Side-chain swaps in a minibinder against a HigB family toxin

Target, a type II toxin-antitoxin system HigB family toxin from Bacteroidota: MKVHLIKESTIDRFTLDHARSKSSFDEWLKKLKTAIWHSPADIRGSYPAADLLGNGSDRVIFDIGGNNYHMVCKYFFGPNRVHLSICWIGTHAEYTHLCRRGLQYPIYIY

Starting binder, 65 residues: MKLKLTKEQLEEKEEIKIVMKDPENAAIYIDAFTDPDVTFSDSSLLKKVKKRLTVKEFKELFINN

This is the structural model for those sequences.
Amino acid sequence: MKVHLIKESTIDRFTLDHARSKSSFDEWLKKLKTAIWHSPADIRGSYPAADLLGNGSDRVIFDIGGNNYHMVCKYFFGPNRVHLSICWIGTHAEYTHLCRRGLQYPIYIY
Amino acid sequence: MKLKLTKEQLEEKEEIKIVMKDPENAAIYIDAFTDPDVTFSDSSLLKKVKKRLTVKEFKELFINN
């Protein structure tokens, strides 16, 4: 199934505030446009470093620009498309603090 | 408001209705619909409805059906 990114503007806003991240997000978006996923495991076929959180969370963490930025996404496998939303984006330091609070599972600020 | 939808757009409508049964997904789609920077370039249905419908009509199409 092709992937539908529900609100790409979230990335646009983050890259305006973090100009060094733009090329890495552009690369991530380019790969997403050609991605075909039939299950959560296929996400790692497109993004080998992706972290599937499991435990029924429907959450995946993408590393953007190596270890510089992390993007928490929620997925939904529909009948014909994967619906992907962005729950949170931040720097590695911010992600470390997020995880210390266990918020990578419930957080949704978009 | 009455929309004329292609067969493909009707199928997409039914899919998005399923997605929006989750209240969090519904909130995300509503937020995206109201965001002026969102164009829905990969969805002919969502692109059409964003150009033509109010937020109330959008909700009625997918949530209150």

The target site combined basic residues (K7, R13, R59, K74, R81) with strand residues H4, I6, F76 and H83. The binder met it with its first two helices and adjoining loops. All structures and outcomes below were computed, and none was confirmed by experiment.

(1) D37L replaced a binder loop aspartate that formed a salt bridge with target R13. The swap compromised predicted affinity relative to the starting design. L37 made a backbone hydrogen bond to target S9, but the R13 bridge and binder D35's bridge to target K7 disappeared, which probably explained the loss.

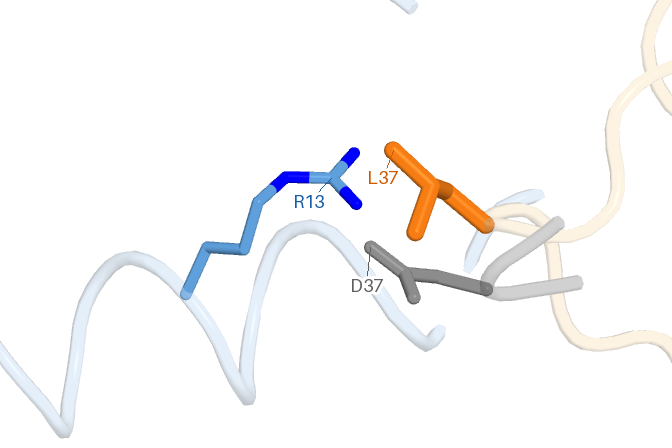
D37L near target R13, with the old binder laid onto the new pose, the old side chain gray, the new one orange and target residues blue. These views use one predicted model apiece and draw its polar contacts as dashes; the description keeps to bonds found in a majority of the models.

(2) I28L+D31A changed helix 2, where I28 rested against target I6, S85 and Y108 and D31 paired with K7. Predicted affinity roughly matched the start, and the swaps were not kept. L28 retained S85 and Y108, while A31 lay against target K7 and Y110, perhaps offsetting the lost salt bridge.

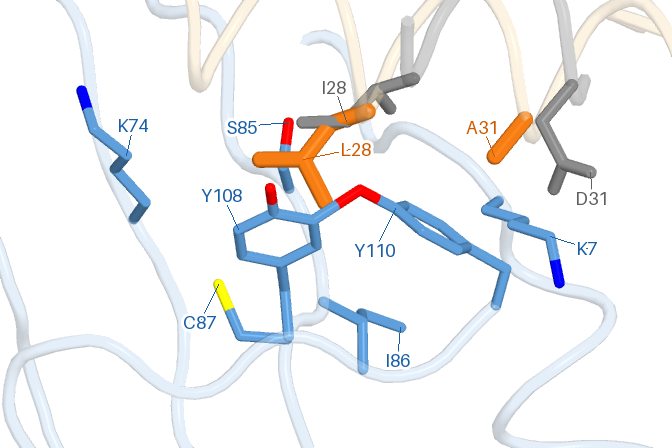
I28L+D31A with target K7, S85, Y108 and Y110.

(3) D35E lengthened a loop residue that bridged target K7 and R13 and hydrogen-bonded to S9. This hurt predicted binding badly. E35 kept only the K7 bridge, suggesting that the shorter aspartate placed its charge where all three partners could reach it.

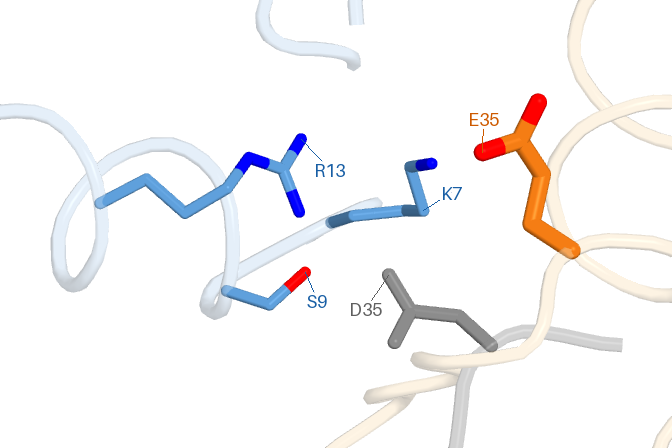
D35E with target K7, S9 and R13.

(4) E12D shortened a helix 1 residue that only grazed target R81. The mutant was impaired in modelled binding. D12 gained a salt bridge to R81, so the local contacts did not explain the result; farther away, binder D35 lost its hydrogen bond to target S9.

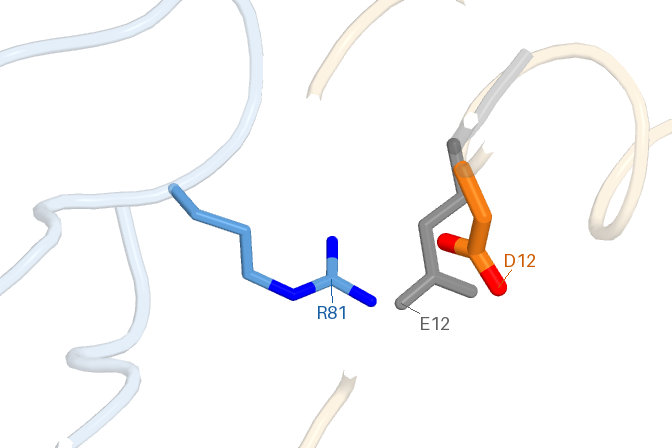
E12D beside target R81.

(5) E15W replaced a helix 1 glutamate that nestled against target P79, N80, R81 and H83, hydrogen-bonding to H83 and the N80 and R81 backbone. The mutant was predicted to bind far more loosely. W15 covered target F76 through P79 and H83 without those hydrogen bonds, for which bulk was apparently no substitute.

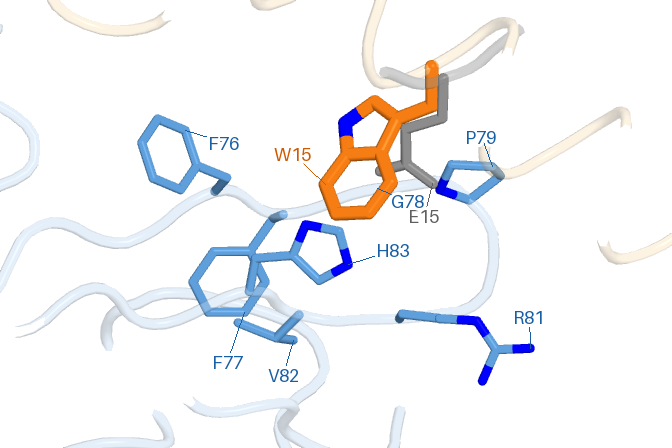
E15W with target F76, P79 and H83, the old binder laid onto the new pose.

(6) E15Y+F40I changed that same glutamate and a loop phenylalanine that brushed target H4 and I6. The pair greatly weakened the computed association. No reliable pose emerged; losing the E15 hydrogen bonds was a plausible cause, but the swaps were not separated.

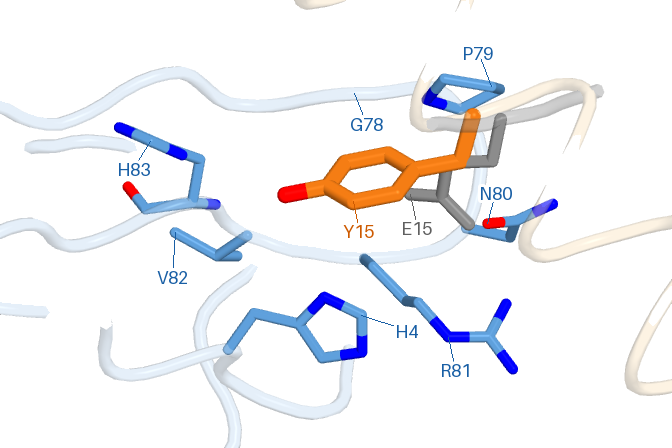
E15Y with target P79, N80, R81 and H83.

(7) D22M+N25T replaced two partners of target K74, a salt bridge from the loop and a hydrogen bond from helix 2. Predicted affinity was severely compromised. M22 settled against target F76, T25 scarcely reached Y108, and binder E24 lost its bridge to target R59. The combined loss of polar contacts was the likely cause.

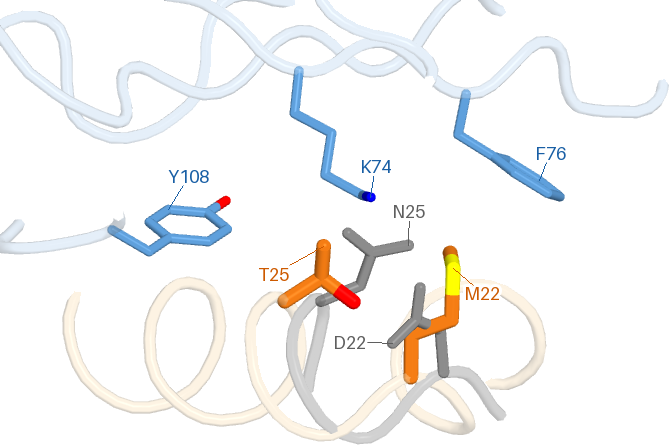
D22M+N25T with target K74, F76 and Y108.

(8) D42W replaced a loop aspartate that hydrogen-bonded to target H4 and, through its backbone, R81. Predicted affinity decreased. W42 spread over target V3, H4, L5, L32 and K33 and bonded to E8. Binder A32 and D35 lost contact with target K7 and S9, respectively, so accommodating the ring may have disturbed that patch.

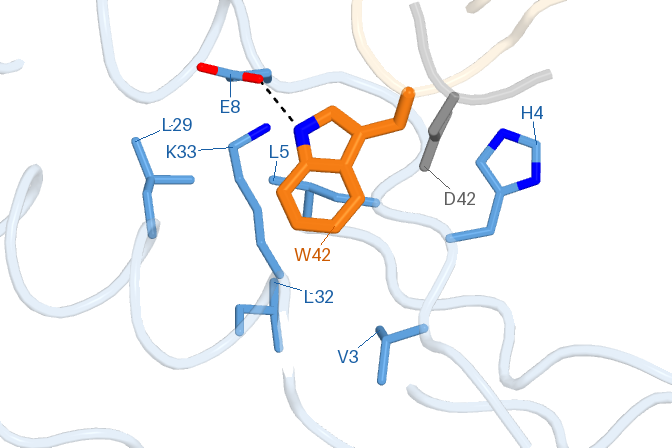
D42W with target V3, H4, L5, E8 and K33.

(9) N25D+I28L altered the helix 2 residues that bonded to target K74 and rested on I6, S85 and Y108. This hurt predicted binding severely, and the binder could not be placed with confidence. Because I28L had been tolerated in mutant 2, suspicion fell on N25D, which added a charge beside binder D22 and E24.

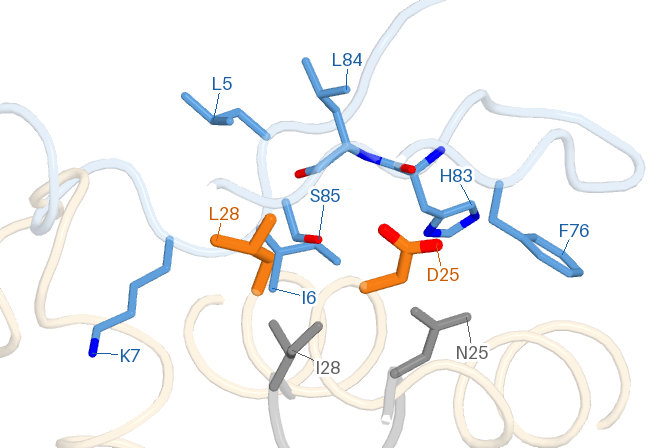
N25D+I28L, laid onto the earlier design's pose, with target I6, F76, H83 and S85.

(10) I28W+V38H enlarged the same isoleucine and a loop valine that leaned on target K7. Modelled binding was impaired. W28 contacted target K74, S85, C87 and Y108, and H38 bonded to S9 and the I6 backbone. Binder N25 and D35 lost their hydrogen bonds to K74 and S9, possibly through crowding by either ring.

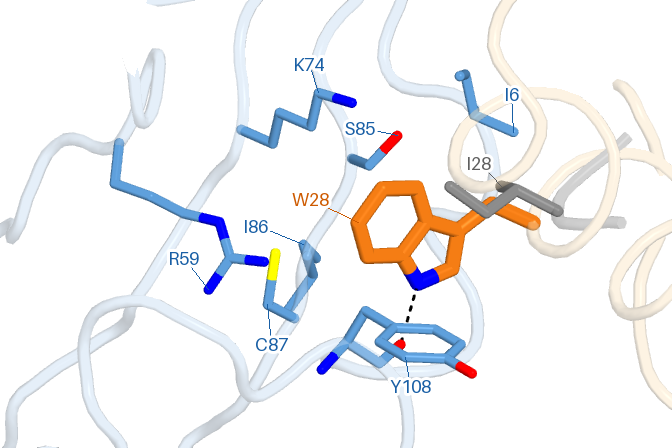
I28W with target K74, S85, C87 and Y108.

(11) F40V shrank the loop residue that lightly touched target H4 and I6. The mutant was predicted to bind much more loosely. V40 did pack against both, but binder A32 and D35 lost their packing against target K7. The phenylalanine may have helped shape the binder's loop.

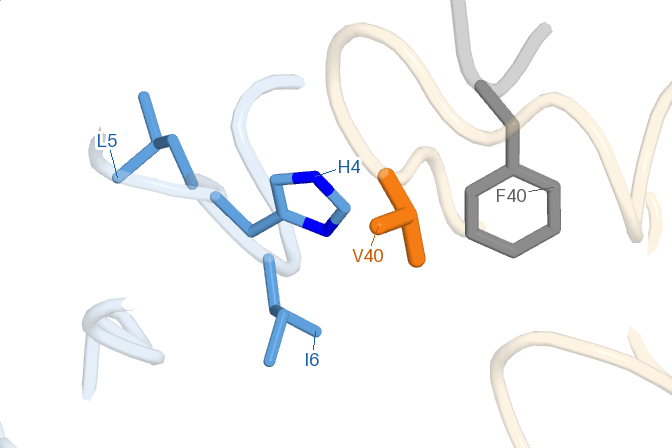
F40V with target H4, L5 and I6.

(12) D37L+V38E changed the loop residues that paired with target R13 and leaned on K7. The pair strengthened the predicted association and was carried forward as the best design so far. L37 lay along R13, while E38 packed against K7 and S9 and hydrogen-bonded to S9 and the backbone of target E8 and S9. Since D37L alone had been harmful, the gain pointed to E38, whose carboxylate probably capped the start of the target helix.

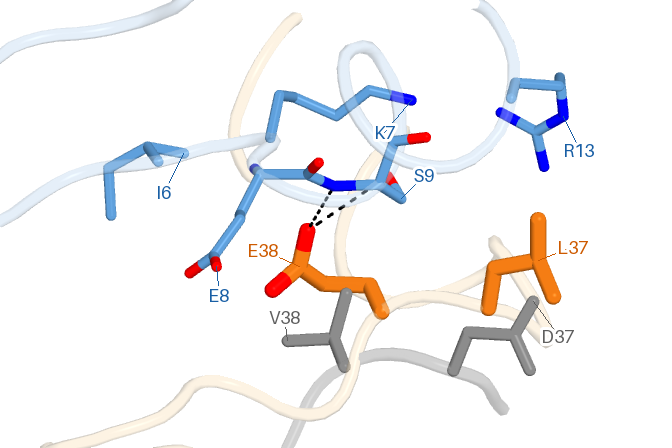
D37L+V38E with target K7, E8, S9 and R13.

(13) S43N altered a loop serine in marginal contact with target H4. Predicted affinity was essentially conserved relative to mutant 12, and the swap was not kept. N43 hydrogen-bonded to H4, perhaps merely replacing a bond to water.

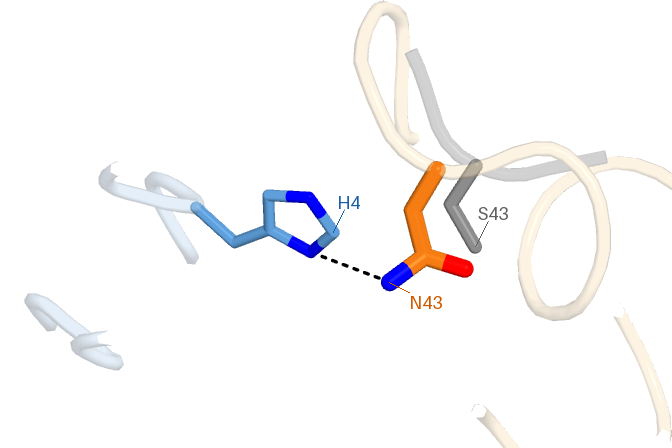
S43N beside target H4.

(14) E24S shortened a helix 2 residue that formed a salt bridge with target R59 and lay against K74 and Y108. Predicted affinity decreased sharply. S24 only skimmed K74, apparently lacking the reach and charge that this basic patch favored.

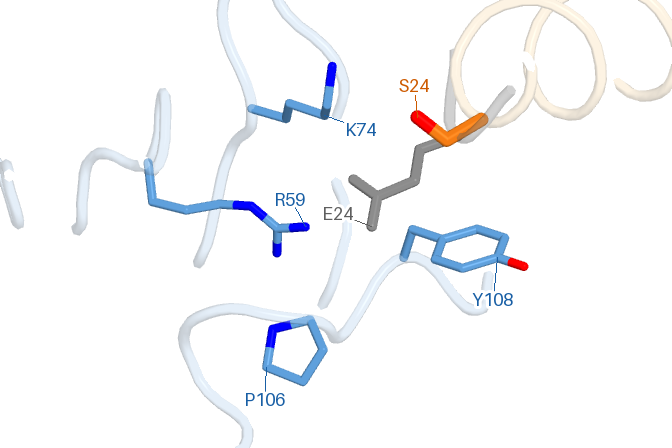
E24S with target R59, K74 and Y108.

(15) D35S+E38Q neutralized two loop acids that together engaged target K7, E8, S9 and R13. This hurt computed binding greatly. S35 hardly reached K7, and Q38 only brushed S9. The patch seemed to need carboxylates, although each swap's share was unresolved.

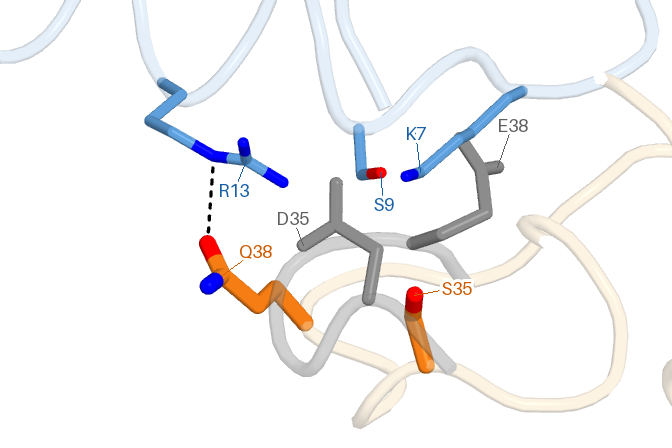
D35S+E38Q with target K7, S9 and R13, the old binder laid onto the new pose.

(16) L46A trimmed a helix 3 leucine that made only glancing contact with target H4. The mutant was heavily impaired in predicted binding. A46 had no stable target contact, and binder I18, A32 and D35 each lost an interaction. The leucine may have supported the binder's fold.

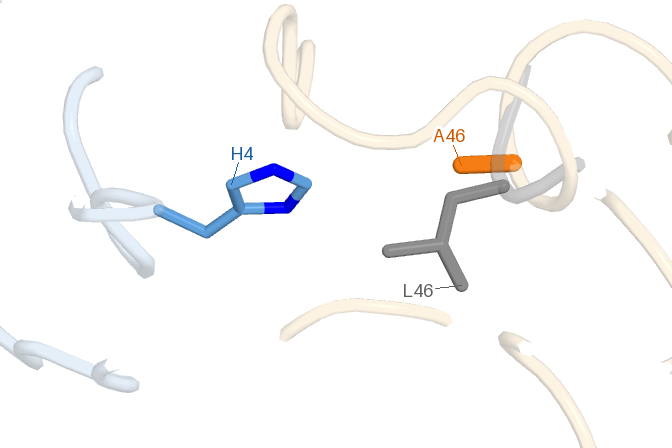
L46A near target H4.

(17) D22Y replaced the loop aspartate that paired with target K74 but also sat near acidic D58. The mutant was predicted to bind much like the best design so far and was not kept. Y22 rested on target F76; this packing and relief from repulsion may have balanced the lost bridge.

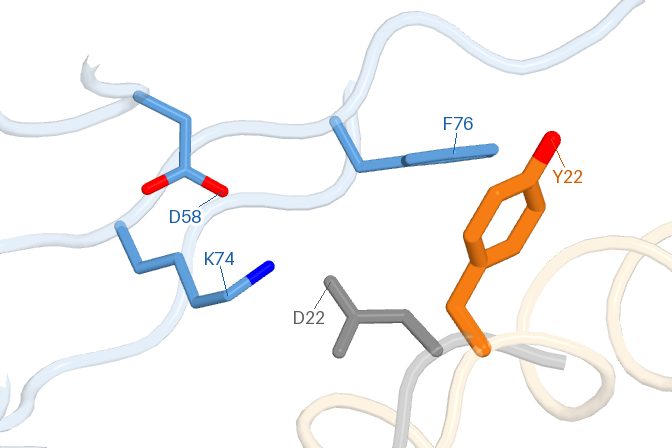
D22Y with target D58, K74 and F76.

(18) E12R reversed the charge of a helix 1 glutamate that now formed a salt bridge with target R81. The swap weakened the modelled association. R12 sat close to R81, so repulsion probably replaced attraction.

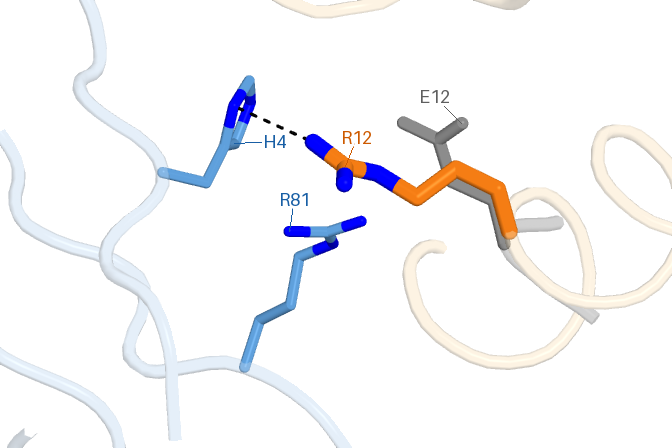
E12R with target H4 and R81.

(19) I18E replaced a helix 1 isoleucine lying against target F76 and P79. Predicted affinity improved, and the swap was kept. E18 still contacted F76, while binder E15 gained a hydrogen bond to target N80 and a bridge to R81, and binder E24 regained its bridge to K74. E18 formed no salt bridge itself, so the benefit was probably indirect.

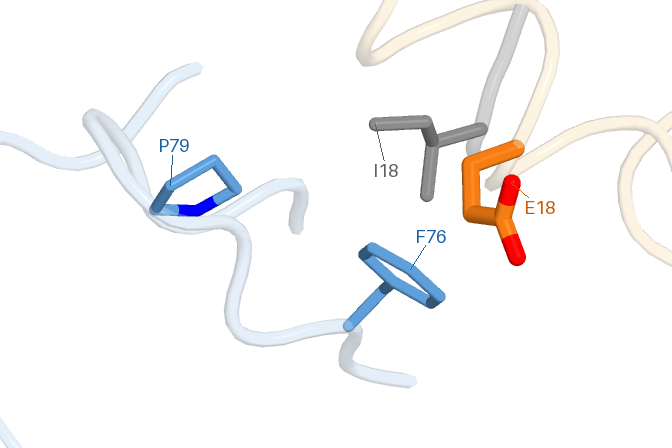
I18E with target F76 and P79.

The best design overall carried I18E+D37L+V38E. It had a confidently modelled interface and was predicted to bind far better than the start.

Final sequence: MKLKLTKEQLEEKEEIKEVMKDPENAAIYIDAFTDPLETFSDSSLLKKVKKRLTVKEFKELFINN

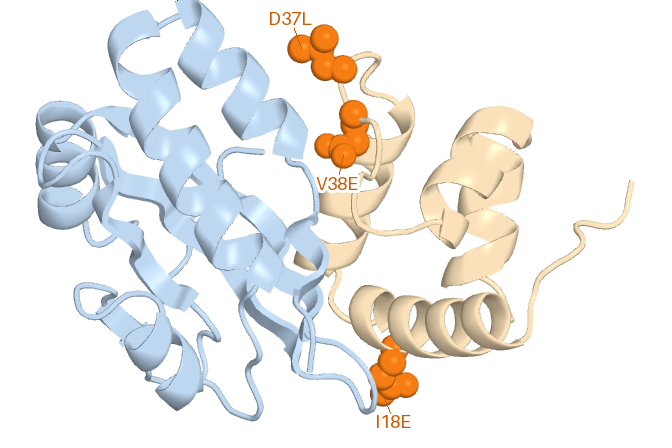
The final complex, with the target pale blue, the binder pale orange and the side chains that differ from the start as orange spheres.

The predictions favored precisely placed acids on the binder: E15 at the target's P79 to H83 segment, E24 at R59 and K74, and D35 and E38 around K7, S9 and R13. Glutamate was also preferred at binder positions 12 and 18, whereas L37 succeeded only alongside E38. Binder F40 and L46 appeared to need their hydrophobic bulk despite little target contact, and N25 seemed worth keeping, though it was changed only in pairs. D22Y, S43N and I28L+D31A were tolerated. The predictions argued against aromatic rings at position 15, tryptophan at 42, a longer acid at 35, a positive charge beside target R81, and new contacts gained at the expense of established hydrogen bonds.